# A minibinder for an alphaproteobacterial methyltransferase

The surface covered by the binder spans several β-strands of the target, along with neighbouring loops and short stretches of helix. The target was a methyltransferase from Alphaproteobacteria, possibly a single domain of it, and the binder was 64 residues long.

Target sequence: MAGALRPGGTLLIANLTSFNTAGQPTGWTRDGEGSARFTIDHYMDERPIWLSWRGIRIQNWHRPLSKYMTLLLDQGLLLRMFVEPEPSGGDPARIAIHRRVPYFHIMEWQKPD

Starting binder: MTKYRIYKIDDFYLVRFEREDGTPVFFVAGDYESARKKAKPFRRERLSKLFIALSNSTFIPVDD

The predicted pose of the binder on its target:
């Protein structure tokens, strides 16, 4: 991916966070008091994960955040911005979850001239 | 001046601005109208030349 960038080019990434993928396949569970909790485990183990989306199973990967960052840094790219966004507008129930677990992150990297 | 783009990410919308110094700023909205309101003062008519393919995680539209 980064190899295709021209000097000065910009790479914009939106991806599931490693916090999100580390919790798969279980994700949200209820504790003994009925409270929903999001649990992560085996965070440092790169592994395939399976996600269900509208009745379809999709294979994805869990990798530690540092793995993604090191890969891009090793390509000589410069990090310009990183956010774990808190969406606004739309269905309040859907966006409230993002205050509890960052679901996806957005990064912008730039290839030096 | 400030330029912007709107991208669809799964069921969310990313509005990307640039400050005057070129620093990117991100705003994410849960619906298109909220994204449009945020982008309105910084309207841009052309798509970015940069593509992003996110592996495996979500169905994210790629914008030209």
């Amino acid at each position: 991916m980064a190899g295709a960038l021209r000097p000065g080019g910009t790479l914009l990434i939106a991806n599931l966070t490693s916090f999100n993928t580390a919790g798969q396949p279980t994700g949200w569970t209820r504790d003994g008091e009925g409270s929903a909790r999001f649990t992560i485990d085996h965070y440092m183990d790169e592994r395939p994960i399976w996600l269900s989306w509208r009745g379809i199973r999709i294979q994805n990967w869990h990798r530690p955040l540092s793995k993604y960052m090191t890969l891009l840094l090793d390509q000589g790219l410069l990090l310009r911005m990183f956010v774990e966004p808190e969406p606004s507008g739309g269905d309040p129930a859907r966006i409230a979850i993002h205050r509890r677990v960052p679901y996806f992150h957005i990064m912008e990297w730039q290839k030096p001239d | 001046m400030t330029k912007y783009r709107i991208y669809k990410i799964d069921d969310f919308y990313l509005v990307r601005f640039e400050r005057e110094d070129g620093t990117p700023v991100f705003f994410v909205a849960g619906d298109y109208e909220s994204a449009r309101k945020k982008a309105k003062p910084f309207r841009r008519e052309r798509l970015s030349k940069l593509f992003i393919a996110l592996s495996n995680s979500t169905f994210i539209p790629v914008d030209d």

All structures and effects on binding here were computed from predicted interfaces, and none was measured. Each mutant was made from, and compared with, the baseline, meaning the best design up to that point.

## The binder's second and third strands

R16E+V28E was predicted to be harmful. It put acids in place of a basic residue on the binder's second strand and a hydrophobic one on its third. Neither this mutant nor the starting design docked convincingly, so contacts could not explain the difference.

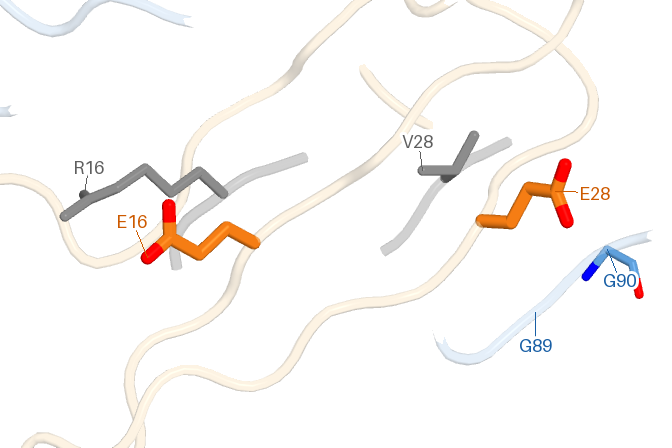
R16E+V28E near target Gly89 and Gly90, with the old binder laid onto the new pose; old side chains are gray, new ones orange and target residues blue. Here and below, any dashes link polar atoms that lie close in one sampled model; the text follows the consensus of the predictions, so the two can differ.

F12Y+V28L was predicted to be helpful and became the baseline. A well-defined pose now appeared. Binder Tyr12 lay against target Pro87, Arg94, His98, Tyr103 and Phe104, and hydrogen-bonded to His98. Binder Leu28 rested on target Pro85, Pro87 and Phe104, its backbone pairing with Ser88. Such a ring-rich patch suits aromatic and aliphatic partners, though neither change could be credited alone.

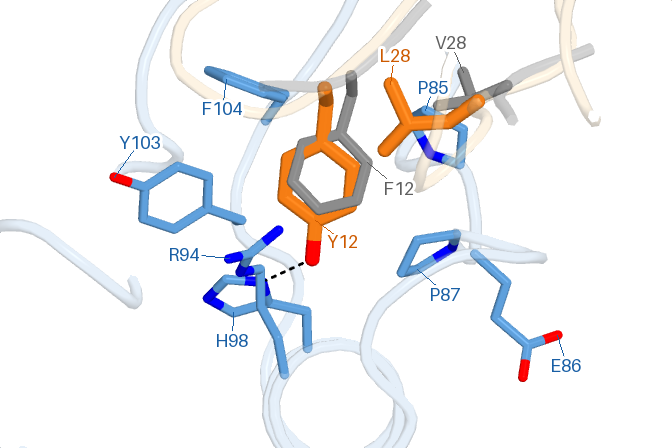
F12Y+V28L with target Pro85, Pro87, Arg94, His98, Tyr103 and Phe104.

D11E+Y12W came out as harmless in the prediction, with no gain, and the baseline stood. In the binder's loop, the longer Glu11 kept the salt bridge to target Arg54 and also reached Arg94. Trp12 covered the same patch as tyrosine without the bond to target His98, suggesting that the bond was dispensable or its loss offset.

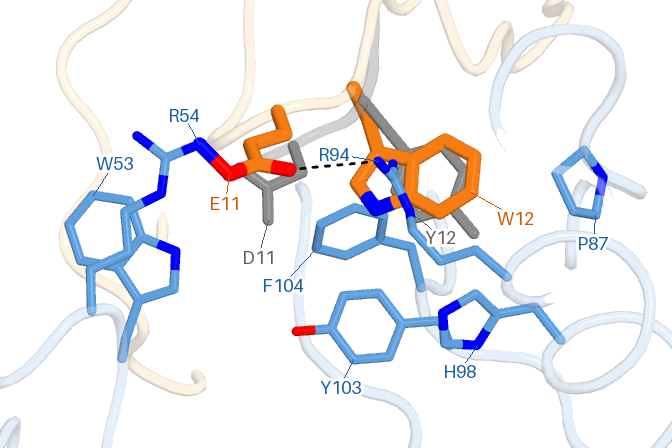
D11E+Y12W with target Arg54, Pro87, Arg94, His98 and Phe104.

F26M+D31L was predicted to be very harmful. Binder Phe26 had sat among target Leu12, Met81, Val83 and Ile106, while Asp31 had hydrogen-bonded to the backbone of target Gly90. The mutant lacked a reliable pose, and losing either the ring or the polar bond could have contributed.

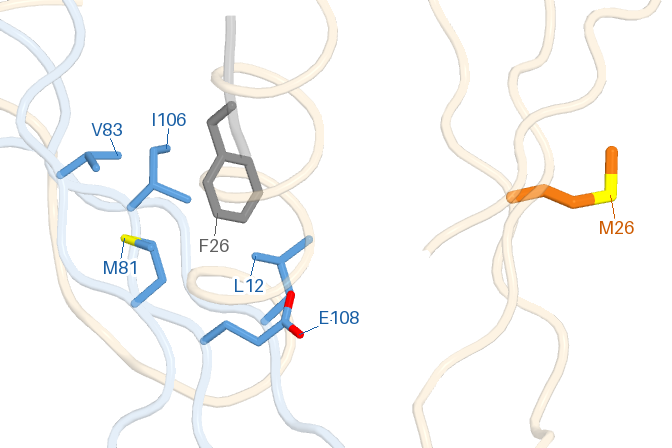
F26M laid onto the earlier pose, with target Leu12, Met81, Val83, Ile106 and Glu108.

On its own, P24V was predicted to be very helpful, and it was carried forward. On the binder's third strand, proline had touched target Arg80, Met81 and Glu108, whereas valine touched only Met81. Binder Asp10, Phe26 and Leu50 gained contact with target Phe104, Glu108 and Leu12 respectively, although hydrogen bonds to target Arg80, Gly90 and Tyr103 disappeared. Valine suits β-strands much better than proline, so the benefit may have come from a better-formed strand.

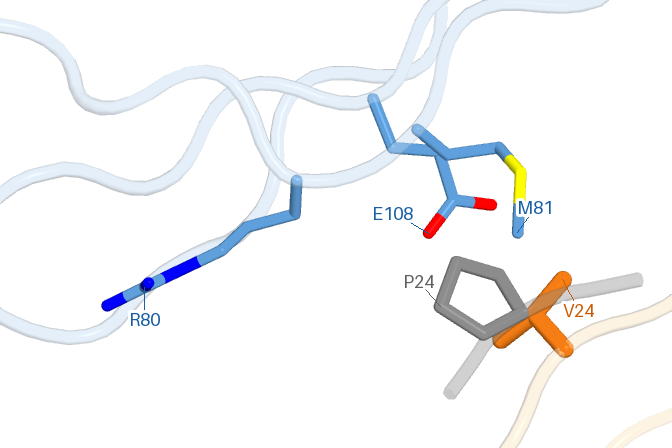
P24V with target Arg80, Met81 and Glu108.

## The target's strand edge

L50D+F51M, predicted to be helpful, gave the next baseline. Binder Leu50 had lain on target Thr10 and Leu12; Asp50 instead formed a salt bridge with Arg6 and a backbone bond with Thr10. Binder Phe51 had contacted target Ala4, Leu5 and Leu11 and paired with the backbone of Thr10 and Leu12. Met51 took over the old packing role of Leu50, while binder Ile52 picked up target Ala4. The binder's fourth strand seemed to have slid by one residue, perhaps into a better register.

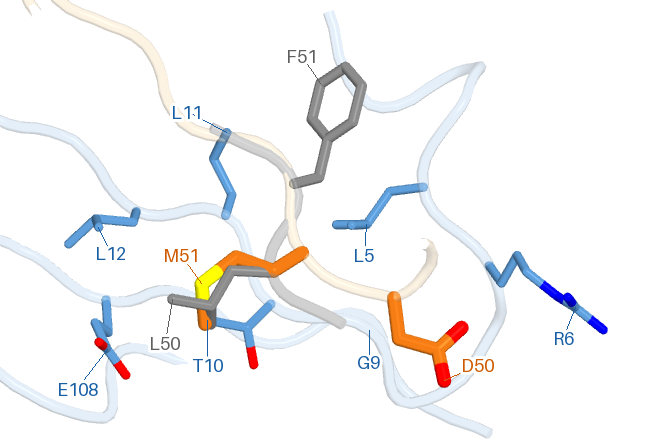
L50D+F51M with target Leu5, Arg6, Thr10, Leu11 and Leu12.

The prediction for A53L+L54K was also helpful, and both changes were kept. Binder Ala53 had only grazed target Leu12, but leucine settled against it. Lys54 preserved the old leucine's contacts with target Met1 and Leu11, presumably through its aliphatic stem, and its backbone bonds to Leu12 and Ala14. Binder Asn56 also gained target Leu16. Fuller cover of target Leu12 was a plausible, unisolated cause.

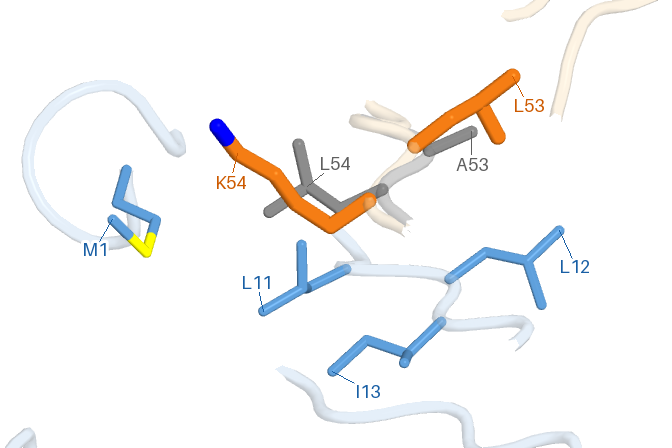
A53L+L54K with target Met1, Leu11, Leu12 and Ile13.

## Along the target's proline and glycine loop

F27N was predicted to be harmless, leaving the baseline in place. The binder's ring had touched only target Ser88. Asparagine made no lasting contact, and binder Lys38 hydrogen-bonded to that serine instead, so the ring appeared to add little.

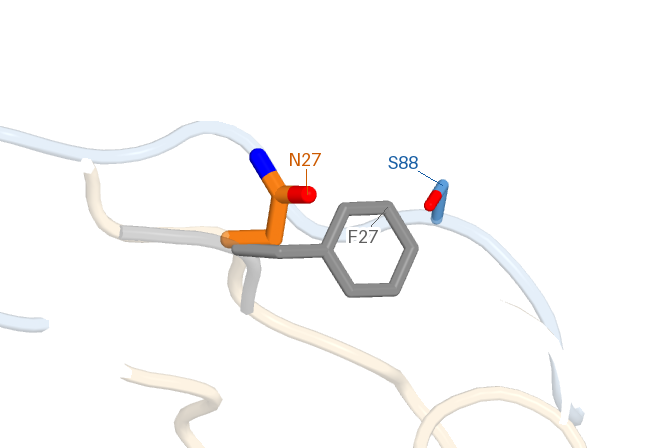
F27N beside target Ser88.

L28A, too, was harmless by prediction and was not adopted. Binder Ala28 gave up target Glu86 and Phe104 but kept Pro85, Pro87 and the backbone pairing with Ser88. That pairing may have mattered more than side-chain bulk.

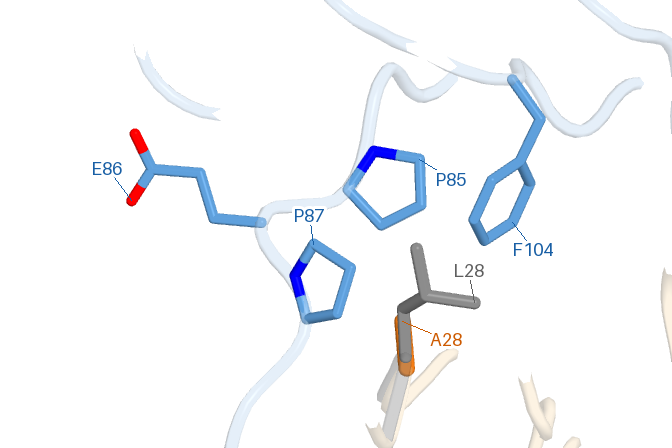
L28A with target Pro85, Glu86, Pro87 and Phe104.

D31E made no real predicted difference, and the baseline kept aspartate. Both acids in this binder loop simply leaned on target Gly90, so the extra length found no new partner.

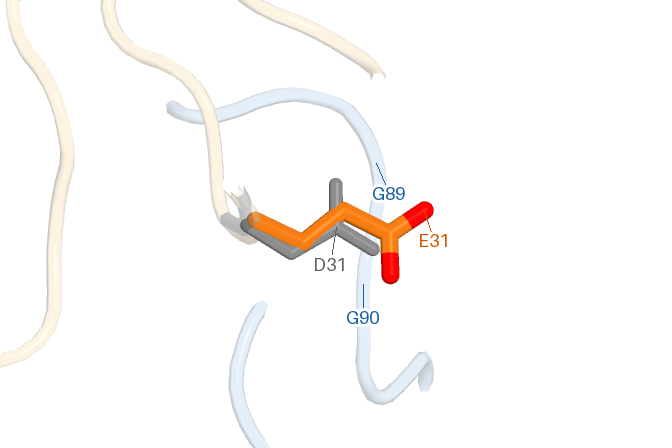
D31E beside target Gly89 and Gly90.

## The hydrophobic patches on the target's strands

F27K+I52K was predicted to be harmless, without displacing the baseline. Binder Lys27 lost target Ser88, which Lys38 again picked up. Binder Ile52 had nestled against target Ala4, Leu5 and Leu11. Lys52 kept only Leu5 but retained the backbone bonds to Thr10 and Leu12, so its long stem seemed an adequate substitute.

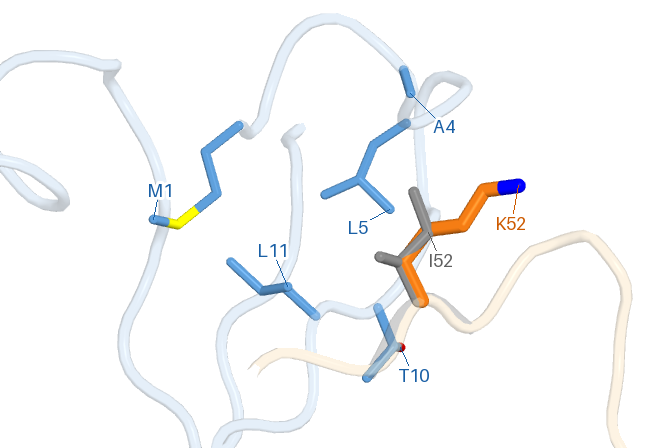
I52K with target Ala4, Leu5, Thr10 and Leu11.

For F26L+F27K, the predicted effect was harmful. Binder Leu26 still reached target Val83 and Ile106, but lost the ring's contacts with Leu12, Met81 and Glu108. Lys27 again had no stable partner. Since F27K had been tolerated in the previous mutant, an underfilled patch around binder position 26 was the likelier cause.

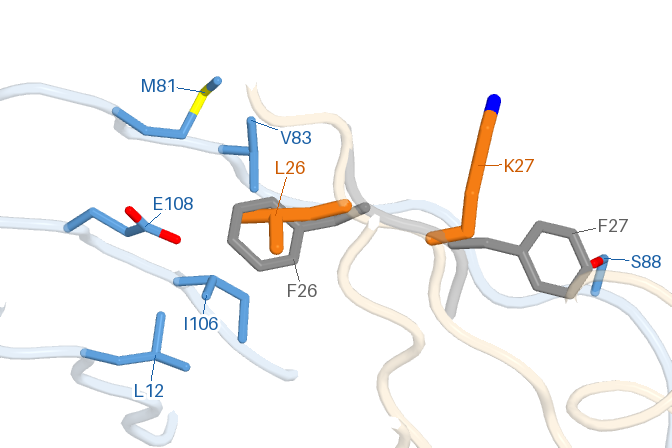
F26L+F27K with target Leu12, Met81, Val83, Ser88, Ile106 and Glu108.

F27L+I52D was predicted to be strongly harmful. Binder Leu27 lost target Ser88, as tolerated replacements had. Asp52 lost the packing on target Ala4, Leu5 and Leu11 and the backbone bond to Thr10, keeping only that to Leu12. Aspartate is short, charged and poorly suited to strands, which probably explained why it fared differently from lysine.

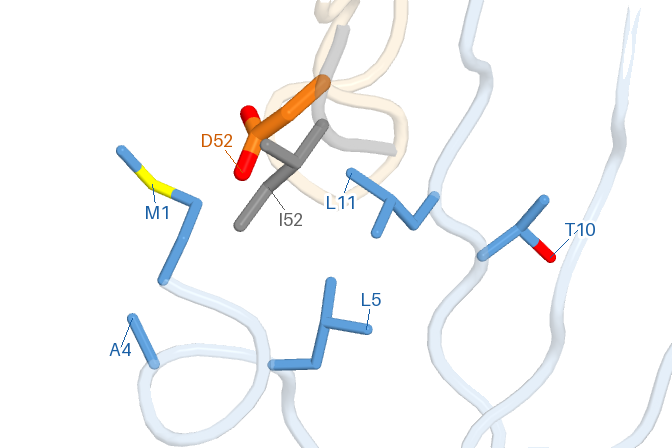
I52D with target Ala4, Leu5, Thr10 and Leu11.

A large harmful effect was predicted for L28Q+F59N. Binder Gln28 retained most of leucine's contacts, including the backbone pairing with target Ser88. On the binder's fifth strand, Phe59 had covered target Leu12 and Ala14, whereas Asn59 held neither, and binder Ile9 also left Ala14. Uncovering this nonpolar surface was the more probable cost, though polar glutamine beside the target's prolines may have added to it.

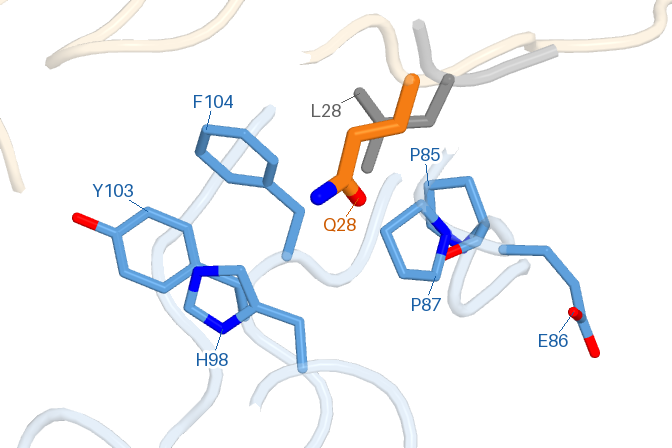
L28Q with target Pro85, Glu86, Pro87 and Phe104.

D10N+F59D was predicted to be harmful. Binder Asp10 had hydrogen-bonded to target Trp53 and Tyr103 and touched Phe104; Asn10 merely rested on Trp53. Asp59 abandoned target Leu12 and Ala14, and binder Ile9 again lost Ala14. Binder Asp11 gained a salt bridge with target Arg94, which apparently could not compensate.

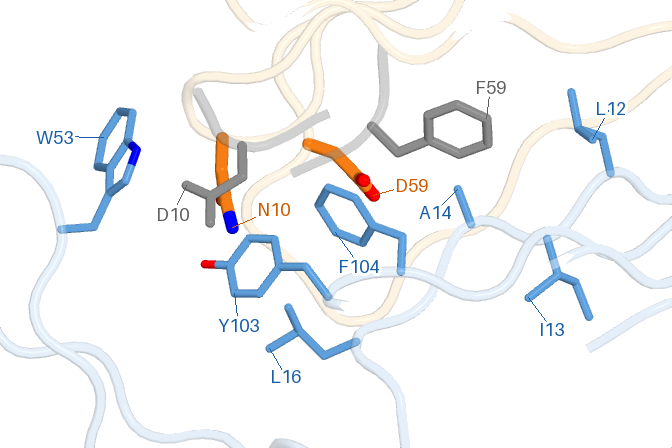
D10N+F59D with target Leu12, Ala14, Trp53, Tyr103 and Phe104.

With Y7K+F59H, the prediction was severely harmful. Binder Tyr7, on the first strand, and Phe59 had both lain against target Leu12, and the mutant had no dependable pose. Swapping both rings for more polar groups may have stripped too much cover from that leucine, or unsettled the binder's own sheet.

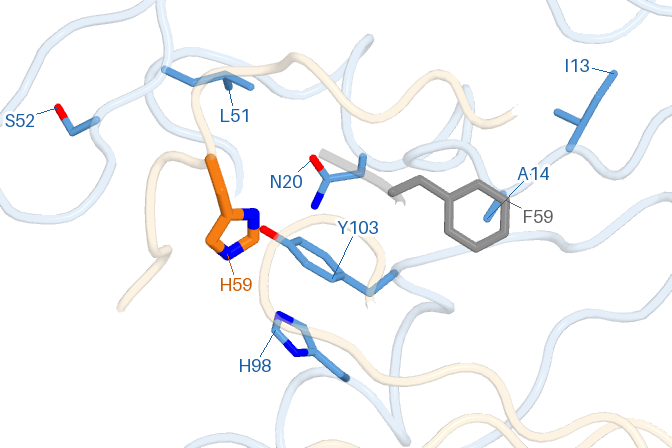
F59H laid onto the earlier pose, with target Ile13, Ala14, Asn20 and Tyr103.

## Polar contacts and the third strand

K8Q+N56M was predicted to be very harmful. Binder Gln8 removed a positive charge close to target Arg54, which should in itself have been benign. Binder Asn56 had packed on target Asn15 and Leu16 and hydrogen-bonded with Asn15, Asn60 and the backbone of Leu16. Met56 kept only the bond to Asn15 and shifted onto target Asn60 and Trp61. Loss of this polar network was the likelier explanation.

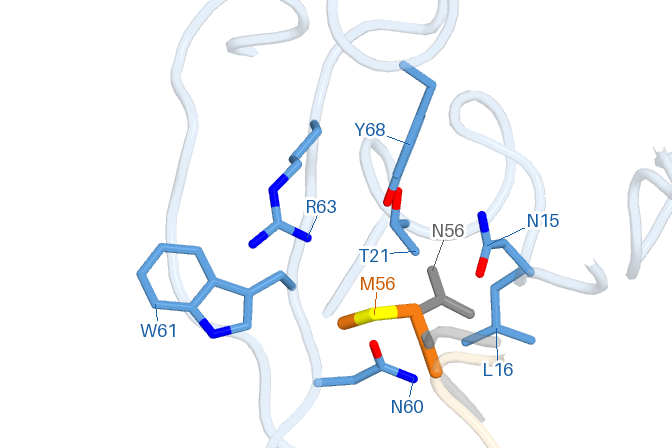
N56M with target Asn15, Leu16, Asn60 and Trp61.

R16Y alone was enough for a strongly harmful prediction. Binder Arg16 had formed a salt bridge with target Glu108. Tyrosine lay on target Leu12 instead, while binder Tyr7 lost that leucine and Asp10 and Tyr12 lost target Tyr103. The charge pair probably helped position the binder, a role that extra hydrophobic contact could not fill.

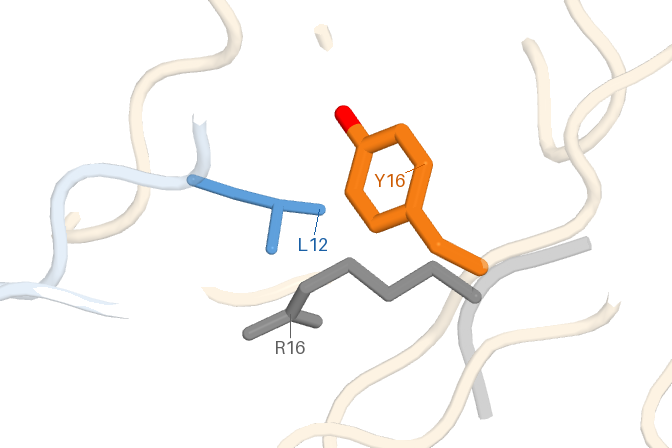
R16Y beside target Leu12, with the old binder laid onto the new pose.

F26M+F27W was predicted to be harmful. Binder Met26 kept target Met81, Val83 and Ile106 but lost Leu12 and Glu108, while Trp27 touched only Ser88, as phenylalanine had. Like leucine, methionine seemed unable to span the patch as the flat ring did.

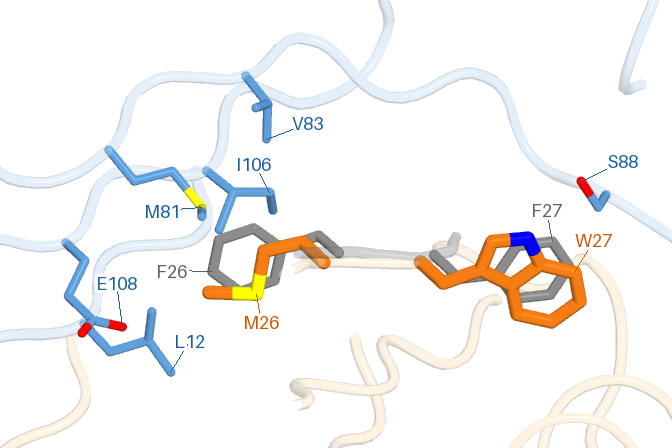
F26M+F27W with target Leu12, Met81, Val83, Ser88, Ile106 and Glu108.

## The resulting interface

The best design carried F12Y+P24V+V28L+L50D+F51M+A53L+L54K. Its predicted interface was well defined, and it ranked far above the start.

Final binder: MTKYRIYKIDDYYLVRFEREDGTVVFFLAGDYESARKKAKPFRRERLSKDMILKSNSTFIPVDD

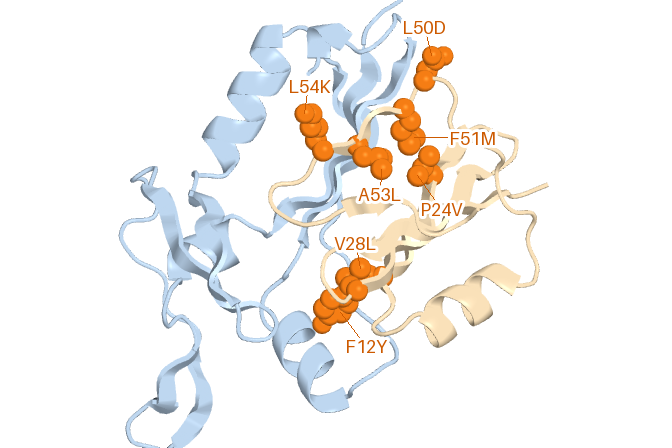
The whole final complex, with the target pale blue, the binder pale orange and side chains that differ from the start as orange spheres.

The predictions favored broad hydrophobic cover of the target's strands. Binder Phe26 spanned target Leu12, Met81, Val83 and Ile106, while Tyr7, Met51, Leu53 and Phe59 converged on target Leu12. Binder position 12 suited a large aromatic, tyrosine or tryptophan, beside target Pro87, His98 and Phe104. Backbone pairing joined binder residues 50, 52 and 54 to target Thr10, Leu12 and Ala14, and binder residue 28 to target Ser88. Valine was much preferred to proline at binder position 24.

Among the binder's polar residues, the predictions favored Arg16 opposite target Glu108 and, less certainly, Asp10 by target Trp53 and Tyr103, Asn56 by target Leu16, and acids at 11 and 50 facing target Arg54 and Arg6. Binder position 27 was permissive, 28 accepted alanine, 31 glutamate and 52 lysine. The clearest thing to avoid was losing Arg16. Mutants with a nonaromatic residue at 26, a polar one at 59 or aspartate at 52 were also disfavored, although each carried a second change.